User: The target is a DUF3786 domain-containing protein from Desulfobacterales.

Target sequence: MPIQEQVLILHYMMGGTSPVPASPGNWIAYREIPGASFYFGPFVKRAVNPLKKVFGRNVSGLVRAAEMLAGKAIEAGDAGFEFHLLPHAPMRLILWEGDEEFEPEANILFSESIADFFSPEDVAWYAGMLVYRLIALSV

Starting minibinder sequence: NEAIKAMAVDLTPEEREQIEAFLQRQGYSPEDADRAARLLDGDPDAVNSPRVKEALIDAAMYYFSYLN

The predicted pose of the binder on its target:
């Protein structure tokens, strides 16, 4: 697996001494992460675009993959899931299915504490890792 | 497979070559690298091997991260 995943895990371990919260608190968009504007392009390319491309007209496929990855369903979009791949840095993934008239839309949200562990560049990789794990479960 | 079909893009010859070289550096055989690159390029052949499926995911990640 890519060196980027190993670096991400190392940074998480170096950043975290906080207890796992009972609930994630506030959820923030990528743009709300301090310093994120420079890395927004890479975030979209690595995570948002592949998510929409693979699942944007196949919401049931996303649901199946998310359940296989132990995602917790949430009431949002046509499909929404919360993932605790790293306990102190949970993510939410929300998809609105597209059709002939409307493009699909997707959003990935992060706990407000994510900047305690990850730079914006790390977050873009972390989100990409989630999306590509879901894709791998679908192929 | 709906996910494989949805993943497909139009690769240039240069992108195809870069993807195959990347996959071989990752340890995939030339045959599996070729099969994975064809699948990403939209070739209708079915993926039957778990190894080729792994290569396809790595190829897509590489393409969307670095070439797209």
């Amino acid at each position: 697996m890519p060196i980027q995943e190993q670096v991400l895990i190392l940074h998480y371990m170096m950043g975290g001494t906080s207890p796992v919260p009972a609930s994630p608190g506030n959820w923030i968009a990528y743009r709300e992460i301090p310093g994120a504007s420079f890395y927004f392009g890479p975030f979209v390319k690595r995570a948002v675009n592949p998510l929409k491309k693979v699942f944007g007209r196949n919401v049931s496929g996303l649901v199946r993959a998310a359940e296989m990855l132990a995602g917790k369903a949430i009431e949002a979009g046509d499909a929404g899931f919360e993932f605790h791949l790293l306990p102190h840095a949970p993510m939410r993934l929300i998809l609105w299915e597209g059709d002939e008239e409307f493009e699909p839309e997707a959003n990935i949200l992060f706990s407000e504490s994510i900047a305690d562990f990850f730079s914006p560049e790390d977050v873009a990789w972390y989100a990409g890792m989630l999306v590509y794990r879901l894709i791998a479960l679908s192929v | 497979n709906e996910a494989i079909k949805a993943m497909a893009v139009d690769l240039t010859p240069e992108e195809r070559e870069q993807i195959e070289a990347f996959l071989q550096r990752q340890g995939y055989s030339p045959e599996d690298a070729d099969r994975a690159a064809r699948l990403l390029d939209g070739d209708p052949d079915a993926v039957n091997s778990p190894r080729v499926k792994e290569a396809l995911i790595d190829a897509a990640m590489y393409y969307f991260s670095y070439l797209n």

Expert: The structures here are predictions, and every judgment about binding is computed from their interfaces rather than measured.

User: With the starting design as the template, what happens when the binder gets N to Q at position 1 and M to A at position 7?

Expert: The predicted effect is negative. In the template, N1 grazes target S138 and V139, while M7, in helix 1, brushes target K53, V54, I135 and V139. Alanine may leave a gap on that largely hydrophobic patch, but the variant has no reliable pose to show it.

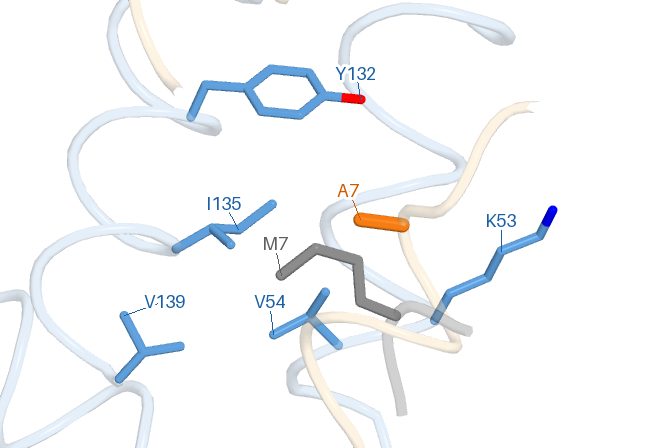
M to A at position 7 near target K53, V54, Y132, I135 and V139, with the old side chain gray, the new one orange and target residues blue. In every panel, a dashed line is a polar contact in that particular model; the description keeps to bonds found in a majority of the models.

User: How about M to I at position 61 and F to Y at position 64?

Expert: This pair has a negative predicted effect. Both sit in helix 4, where M61 rests against target M1 and Y132, and F64 against target K53. Isoleucine's branching or tyrosine's hydroxyl could disturb that fit, though the new contacts are uncertain.

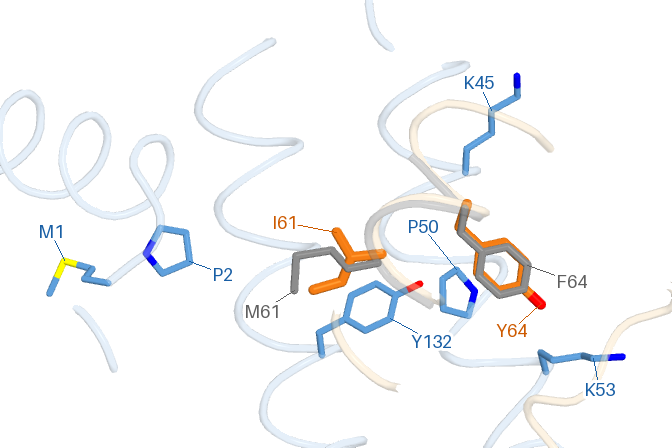
M to I at position 61 and F to Y at position 64, with target M1, P50, K53 and Y132.

User: And K to I at position 53 with N to Y at position 68?

Expert: The effect is predicted to be negative, with no dependable binding arrangement. The binder's K53, in helix 4, lies against target V139, presumably through its carbon chain, which isoleucine shortens. Tyrosine adds bulk at the binder's tail, where N68 only skims target K45.

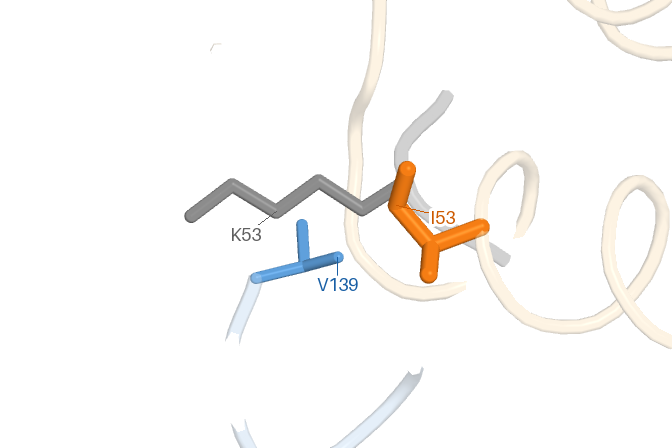
K to I at position 53 beside target V139.

User: What about I to L at position 57 and M to L at position 61?

Expert: The prediction is negative. I57, in helix 4, nestles against target I135, A136 and V139, and M61 meets target M1 and Y132. Both positions stay hydrophobic, yet the variant cannot be placed reliably, which suggests that shape matters at one or both.

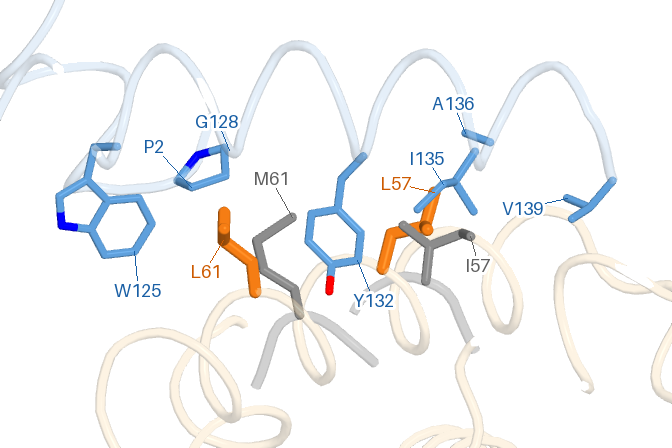
I to L at position 57 and M to L at position 61, with target Y132, I135, A136 and V139.

User: Suppose we take M to Q at position 7 and Y to F at position 66.

Expert: Their predicted effect is negative, and the pose becomes uncertain. Glutamine brings a polar amide to M7's spot near target V54 and I135, which may suit it poorly. Y66, in helix 4, has only marginal contact with target W125, so the contacts say little about losing its hydroxyl.

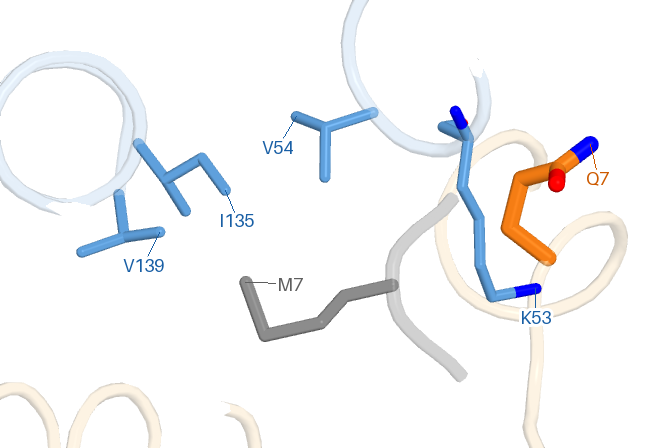
M to Q at position 7, overlaid on the template's pose, near target K53, V54, I135 and V139.

User: What comes of A to L at position 3 and S to F at position 65?

Expert: Together they have a negative predicted effect. A3, in helix 1, sits against target S138, and S65, in helix 4, just reaches target R46 and W125. Both side chains grow considerably, but without a credible pose, neither can be shown to crowd the target.

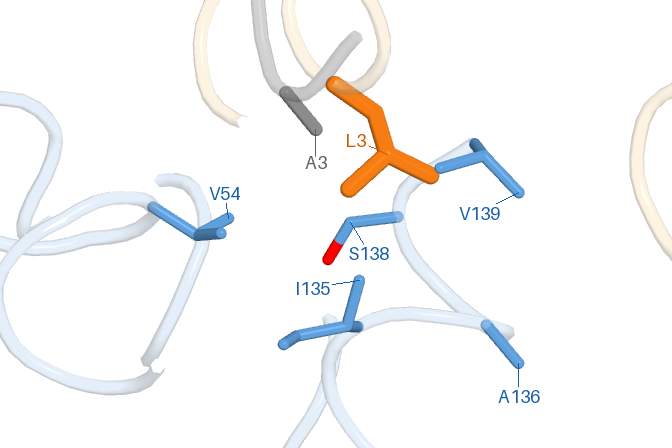
A to L at position 3, overlaid on the template's pose, near target I135, S138 and V139.

User: And M to I at position 7 with A to V at position 8?

Expert: Here the computed effect is negative. Isoleucine has less reach than M7 toward target V54 and I135. A8, in the following loop, hydrogen-bonds to target K53 through its backbone. Valine could make the same bond but might shift the loop; its placement is unresolved.

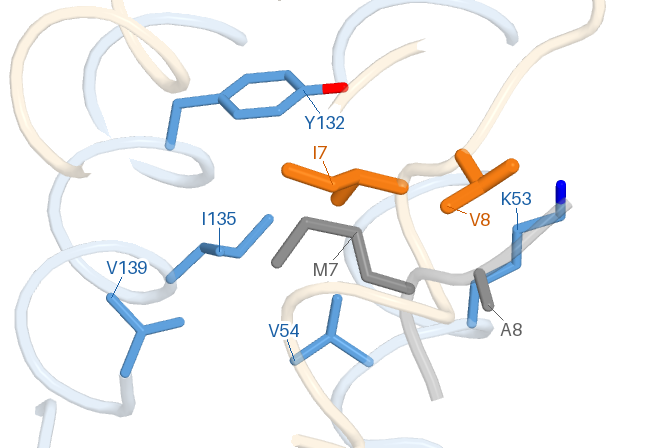
M to I at position 7 and A to V at position 8, with target K53, V54 and I135.

User: How do M to V at position 7 and S to H at position 65 fare?

Expert: Their predicted effect is negative, leaving no convincing pose. Valine shortens the side chain facing target V54 and I135, and histidine puts a polar ring near target R46 and W125. Each replacement of M7 so far has lost ground, hinting that its long hydrophobic chain helps, though none comes alone.

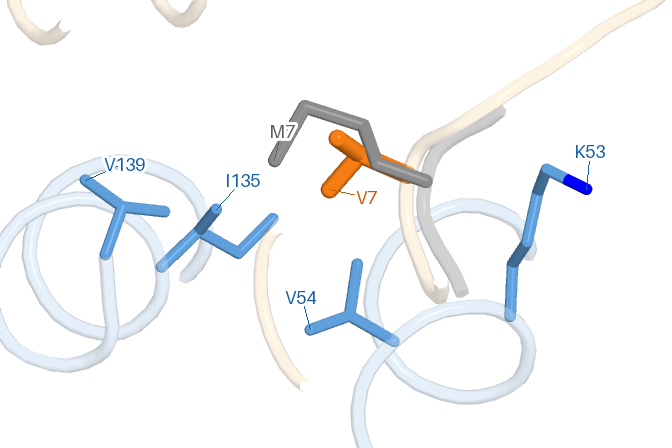
M to V at position 7, overlaid on the template's pose, near target K53, V54, I135 and V139.

User: What if M to A at position 7 is paired with M to L at position 61?

Expert: That also has a negative predicted effect. It removes the flexible methionines near target I135 and Y132, and the docking is unclear. Both mutations appear in earlier unfavorable pairs, so either could be responsible.

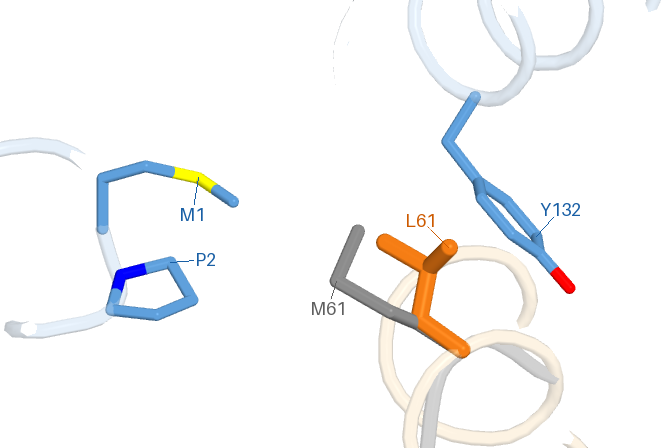
M to L at position 61, overlaid on the template's pose, with target M1, P2 and Y132.

User: What about K to E at position 53 and Y to A at position 66?

Expert: A negative effect is predicted, with no trustworthy new contacts. Glutamate reverses the charge of the binder residue resting on target V139, while alanine removes the ring that grazes target W125. Either might weaken the fit.

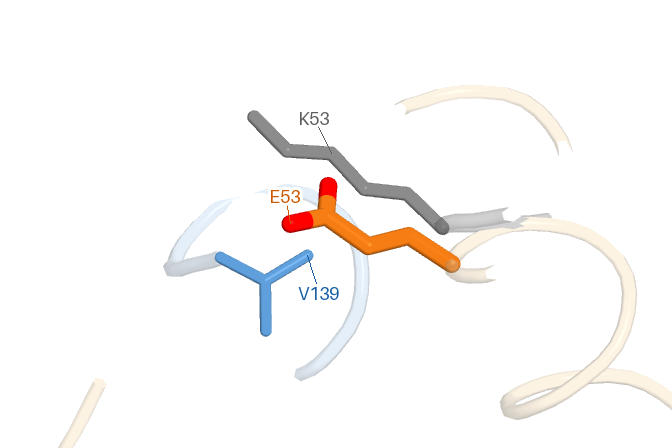
K to E at position 53 beside target V139.

User: And K to R at position 53 with F to M at position 64?

Expert: The predicted effect comes out negative. Arginine keeps the positive charge beside target V139 but has a broader tip, and methionine replaces the ring lying against target K53. These are fairly conservative mutations, and the old contacts do not explain why the pose becomes uncertain.

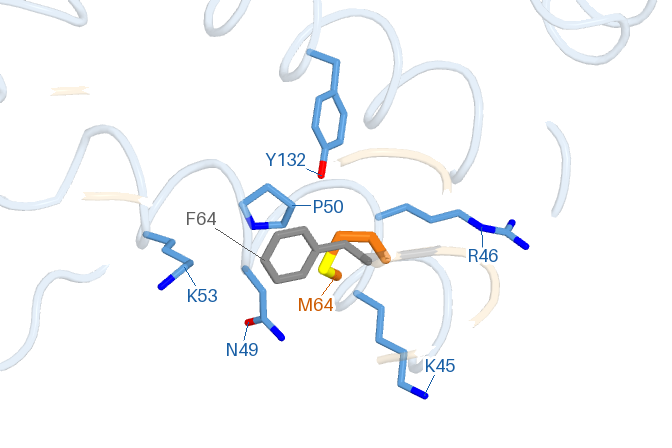
F to M at position 64, overlaid on the template's pose, with target K45, P50, K53 and Y132.

User: What happens with S to T at position 65 and N to T at position 68?

Expert: The predicted effect is positive, and this variant becomes the template. Where S65 only skims target R46 and W125, T65 hydrogen-bonds to R46. The tail's faint contact with target K45 becomes a hydrogen bond through the backbone of T68. Binder A6 loses its backbone hydrogen bond to target K53, but securing the end of helix 4 seems to outweigh that. The two mutations' contributions cannot be separated.

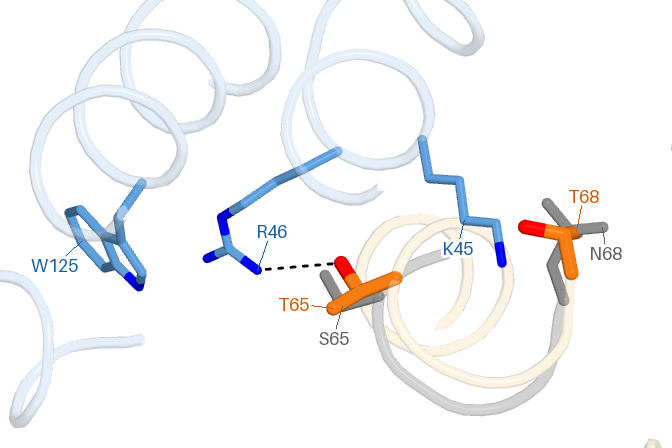
S to T at position 65 and N to T at position 68, with target K45, R46 and W125.

User: On that template, what do N to V at position 1 and E to D at position 2 do?

Expert: Their predicted effect is strongly negative, with no reliable pose. N1 has only glancing contact with target S138 and V139, while E2, in helix 1, leans on target N58. The shorter aspartate may not reach it, and valine may cap the helix less well than asparagine.

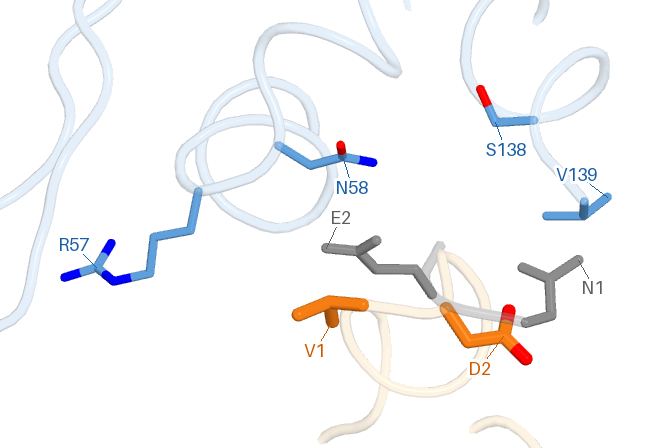
N to V at position 1 and E to D at position 2, overlaid on the template's pose, with target N58, S138 and V139.

User: And A to L at position 3 with I to L at position 57?

Expert: A large negative effect is predicted. A3 sits against target S138, and I57 now touches target Y132 as well as I135, A136 and V139. Leucine could be too bulky at the first site or differently shaped enough to unsettle the second, but the variant's arrangement is uncertain.

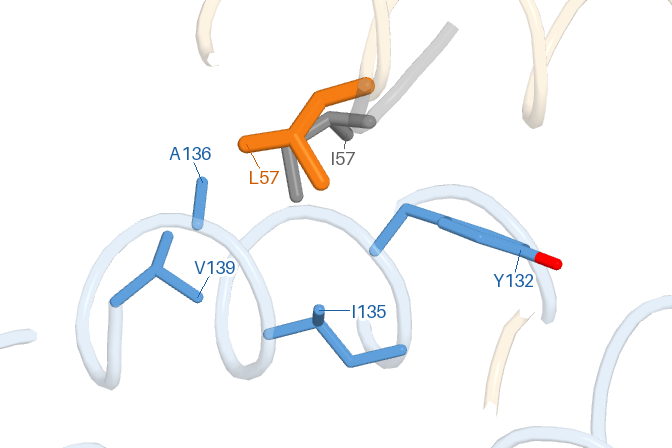
I to L at position 57, with target Y132, I135, A136 and V139.

User: How about E to Y at position 2 and F to L at position 64?

Expert: The prediction is markedly negative, and the binder has no settled position. Tyrosine replaces a flexible acid with a bulky ring beside target N58. Leucine may lose F64's contact with target P50 and K53 while offering no polar group in exchange.

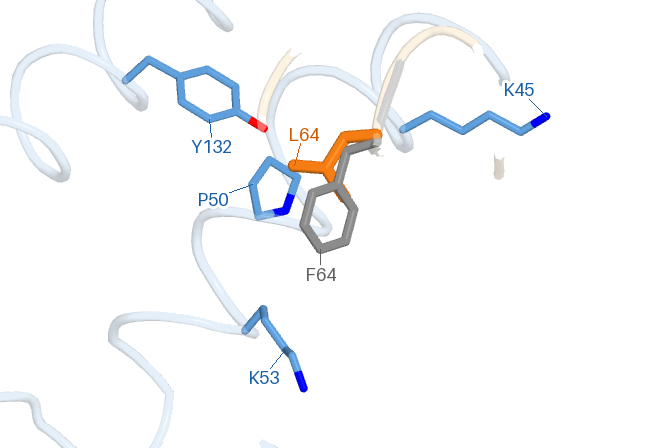
F to L at position 64, overlaid on the template's pose, with target K45, P50, K53 and Y132.

User: What about A to Y at position 6 and V to E at position 9?

Expert: These have a strongly negative predicted effect. A6, in helix 1, lies against target V54, where tyrosine may lack room. V9, in the loop, just grazes target K53. Glutamate could in principle pair with that lysine, but no dependable pose supports it.

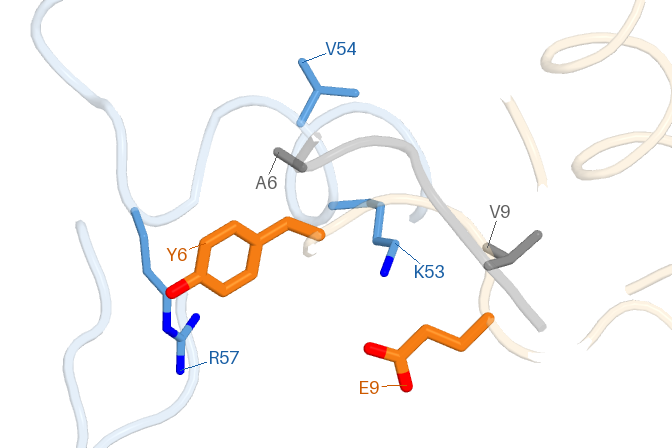
A to Y at position 6 and V to E at position 9, overlaid on the template's pose, with target K53, V54 and R57.

User: And F to N at position 64 with T to F at position 65?

Expert: The predicted effect is strongly positive, making this the new template. F64's contacts with target P50 and K53 give way to N64, which rests against target K45 and hydrogen-bonds to its backbone and to target Y132. F65 trades threonine's hydrogen bond to target R46 for packing against R46, W125, G128 and Y132.

The ring probably suits this pocket of aromatic side chains, with glycine leaving room, while the neighboring amide finds polar partners. Neither mutation earns the credit alone. F65 also appears in the unfavorable variant with L3, so its benefit may depend on the rest of the binder.

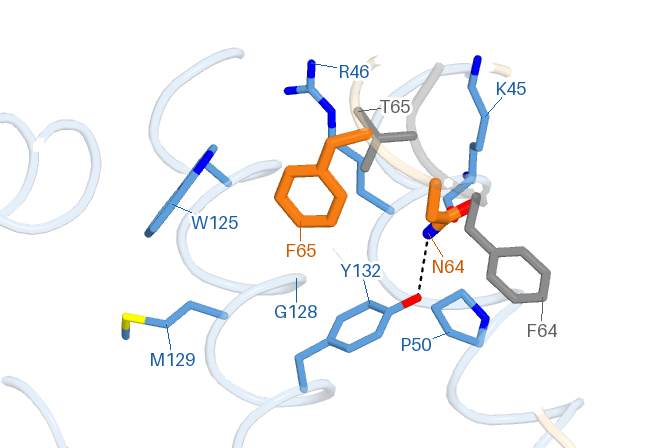
F to N at position 64 and T to F at position 65, with target K45, R46, W125, G128 and Y132.

User: From there, what do F to L at position 22 and I to T at position 57 do?

Expert: Their predicted effect is sharply negative, with no credible pose. Threonine is smaller and more polar than I57, a likely mismatch for target I135, A136 and V139. F22, in helix 2, only brushes target M1, though changing it might affect the binder's own fold.

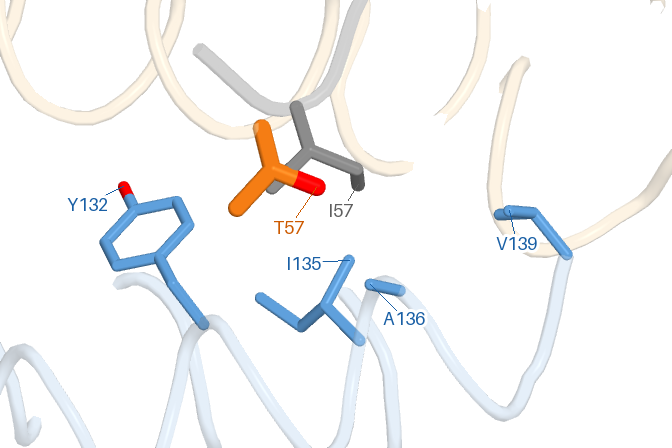
I to T at position 57, with target Y132, I135, A136 and V139.

User: And I to A at position 4 with K to P at position 53?

Expert: The computed effect is heavily negative, and the docking is unresolved. Binder I4, in helix 1, and binder K53 both press against target V139. Alanine removes much of one contact surface, while proline shortens the other side chain and may distort helix 4.

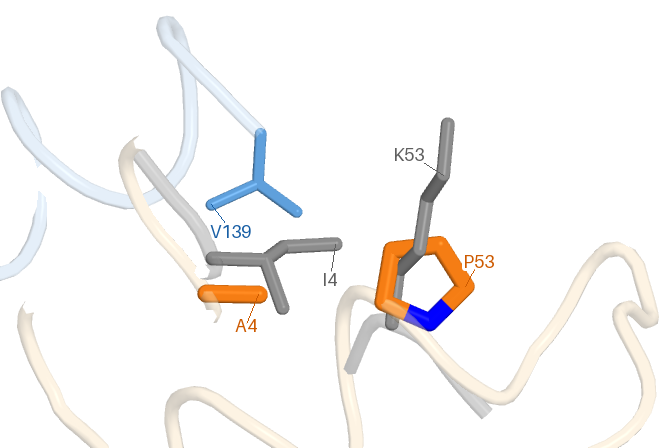
I to A at position 4 and K to P at position 53, beside target V139.

User: Which design is best overall?

Expert: The template carrying N64, F65 and T68 is predicted to be far better than the start, with a confidently modelled interface.

Its sequence is: NEAIKAMAVDLTPEEREQIEAFLQRQGYSPEDADRAARLLDGDPDAVNSPRVKEALIDAAMYYNFYLT

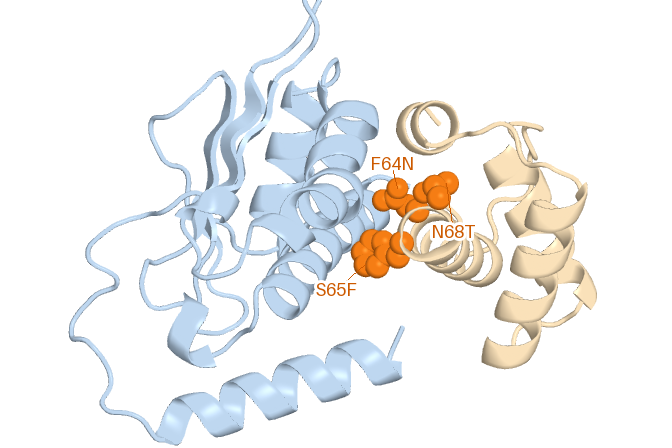
The whole final complex, with the target pale blue, the binder pale orange and side chains that differ from the start as orange spheres.

User: What does this target want from a binder?

Expert: The predictions favor hydrophobic packing along target Y132 to V139. Helix 4 supplies branched I57 against target I135, A136 and V139, flexible M61 against target M1 and Y132, and its own long K53 against target V139. Helix 1 adds small A3 at target S138, I4 at target V139 and M7 at target I135.

Toward the binder's tail, they favor a small amide at position 64 bonding to target K45 and Y132, together with an aromatic ring at 65 against target R46, W125, G128 and Y132. Binder Y66 rests on target M1, and the backbones of binder A8 and T68 hydrogen-bond to target K53 and K45, respectively.

They disfavor bulk at binder positions 3 and 6, and replacing M7, K53, I57 or M61, even with similar residues. Because every variant pairs two mutations and the unfavorable ones lack reliable poses, these cautions are tentative for any single position.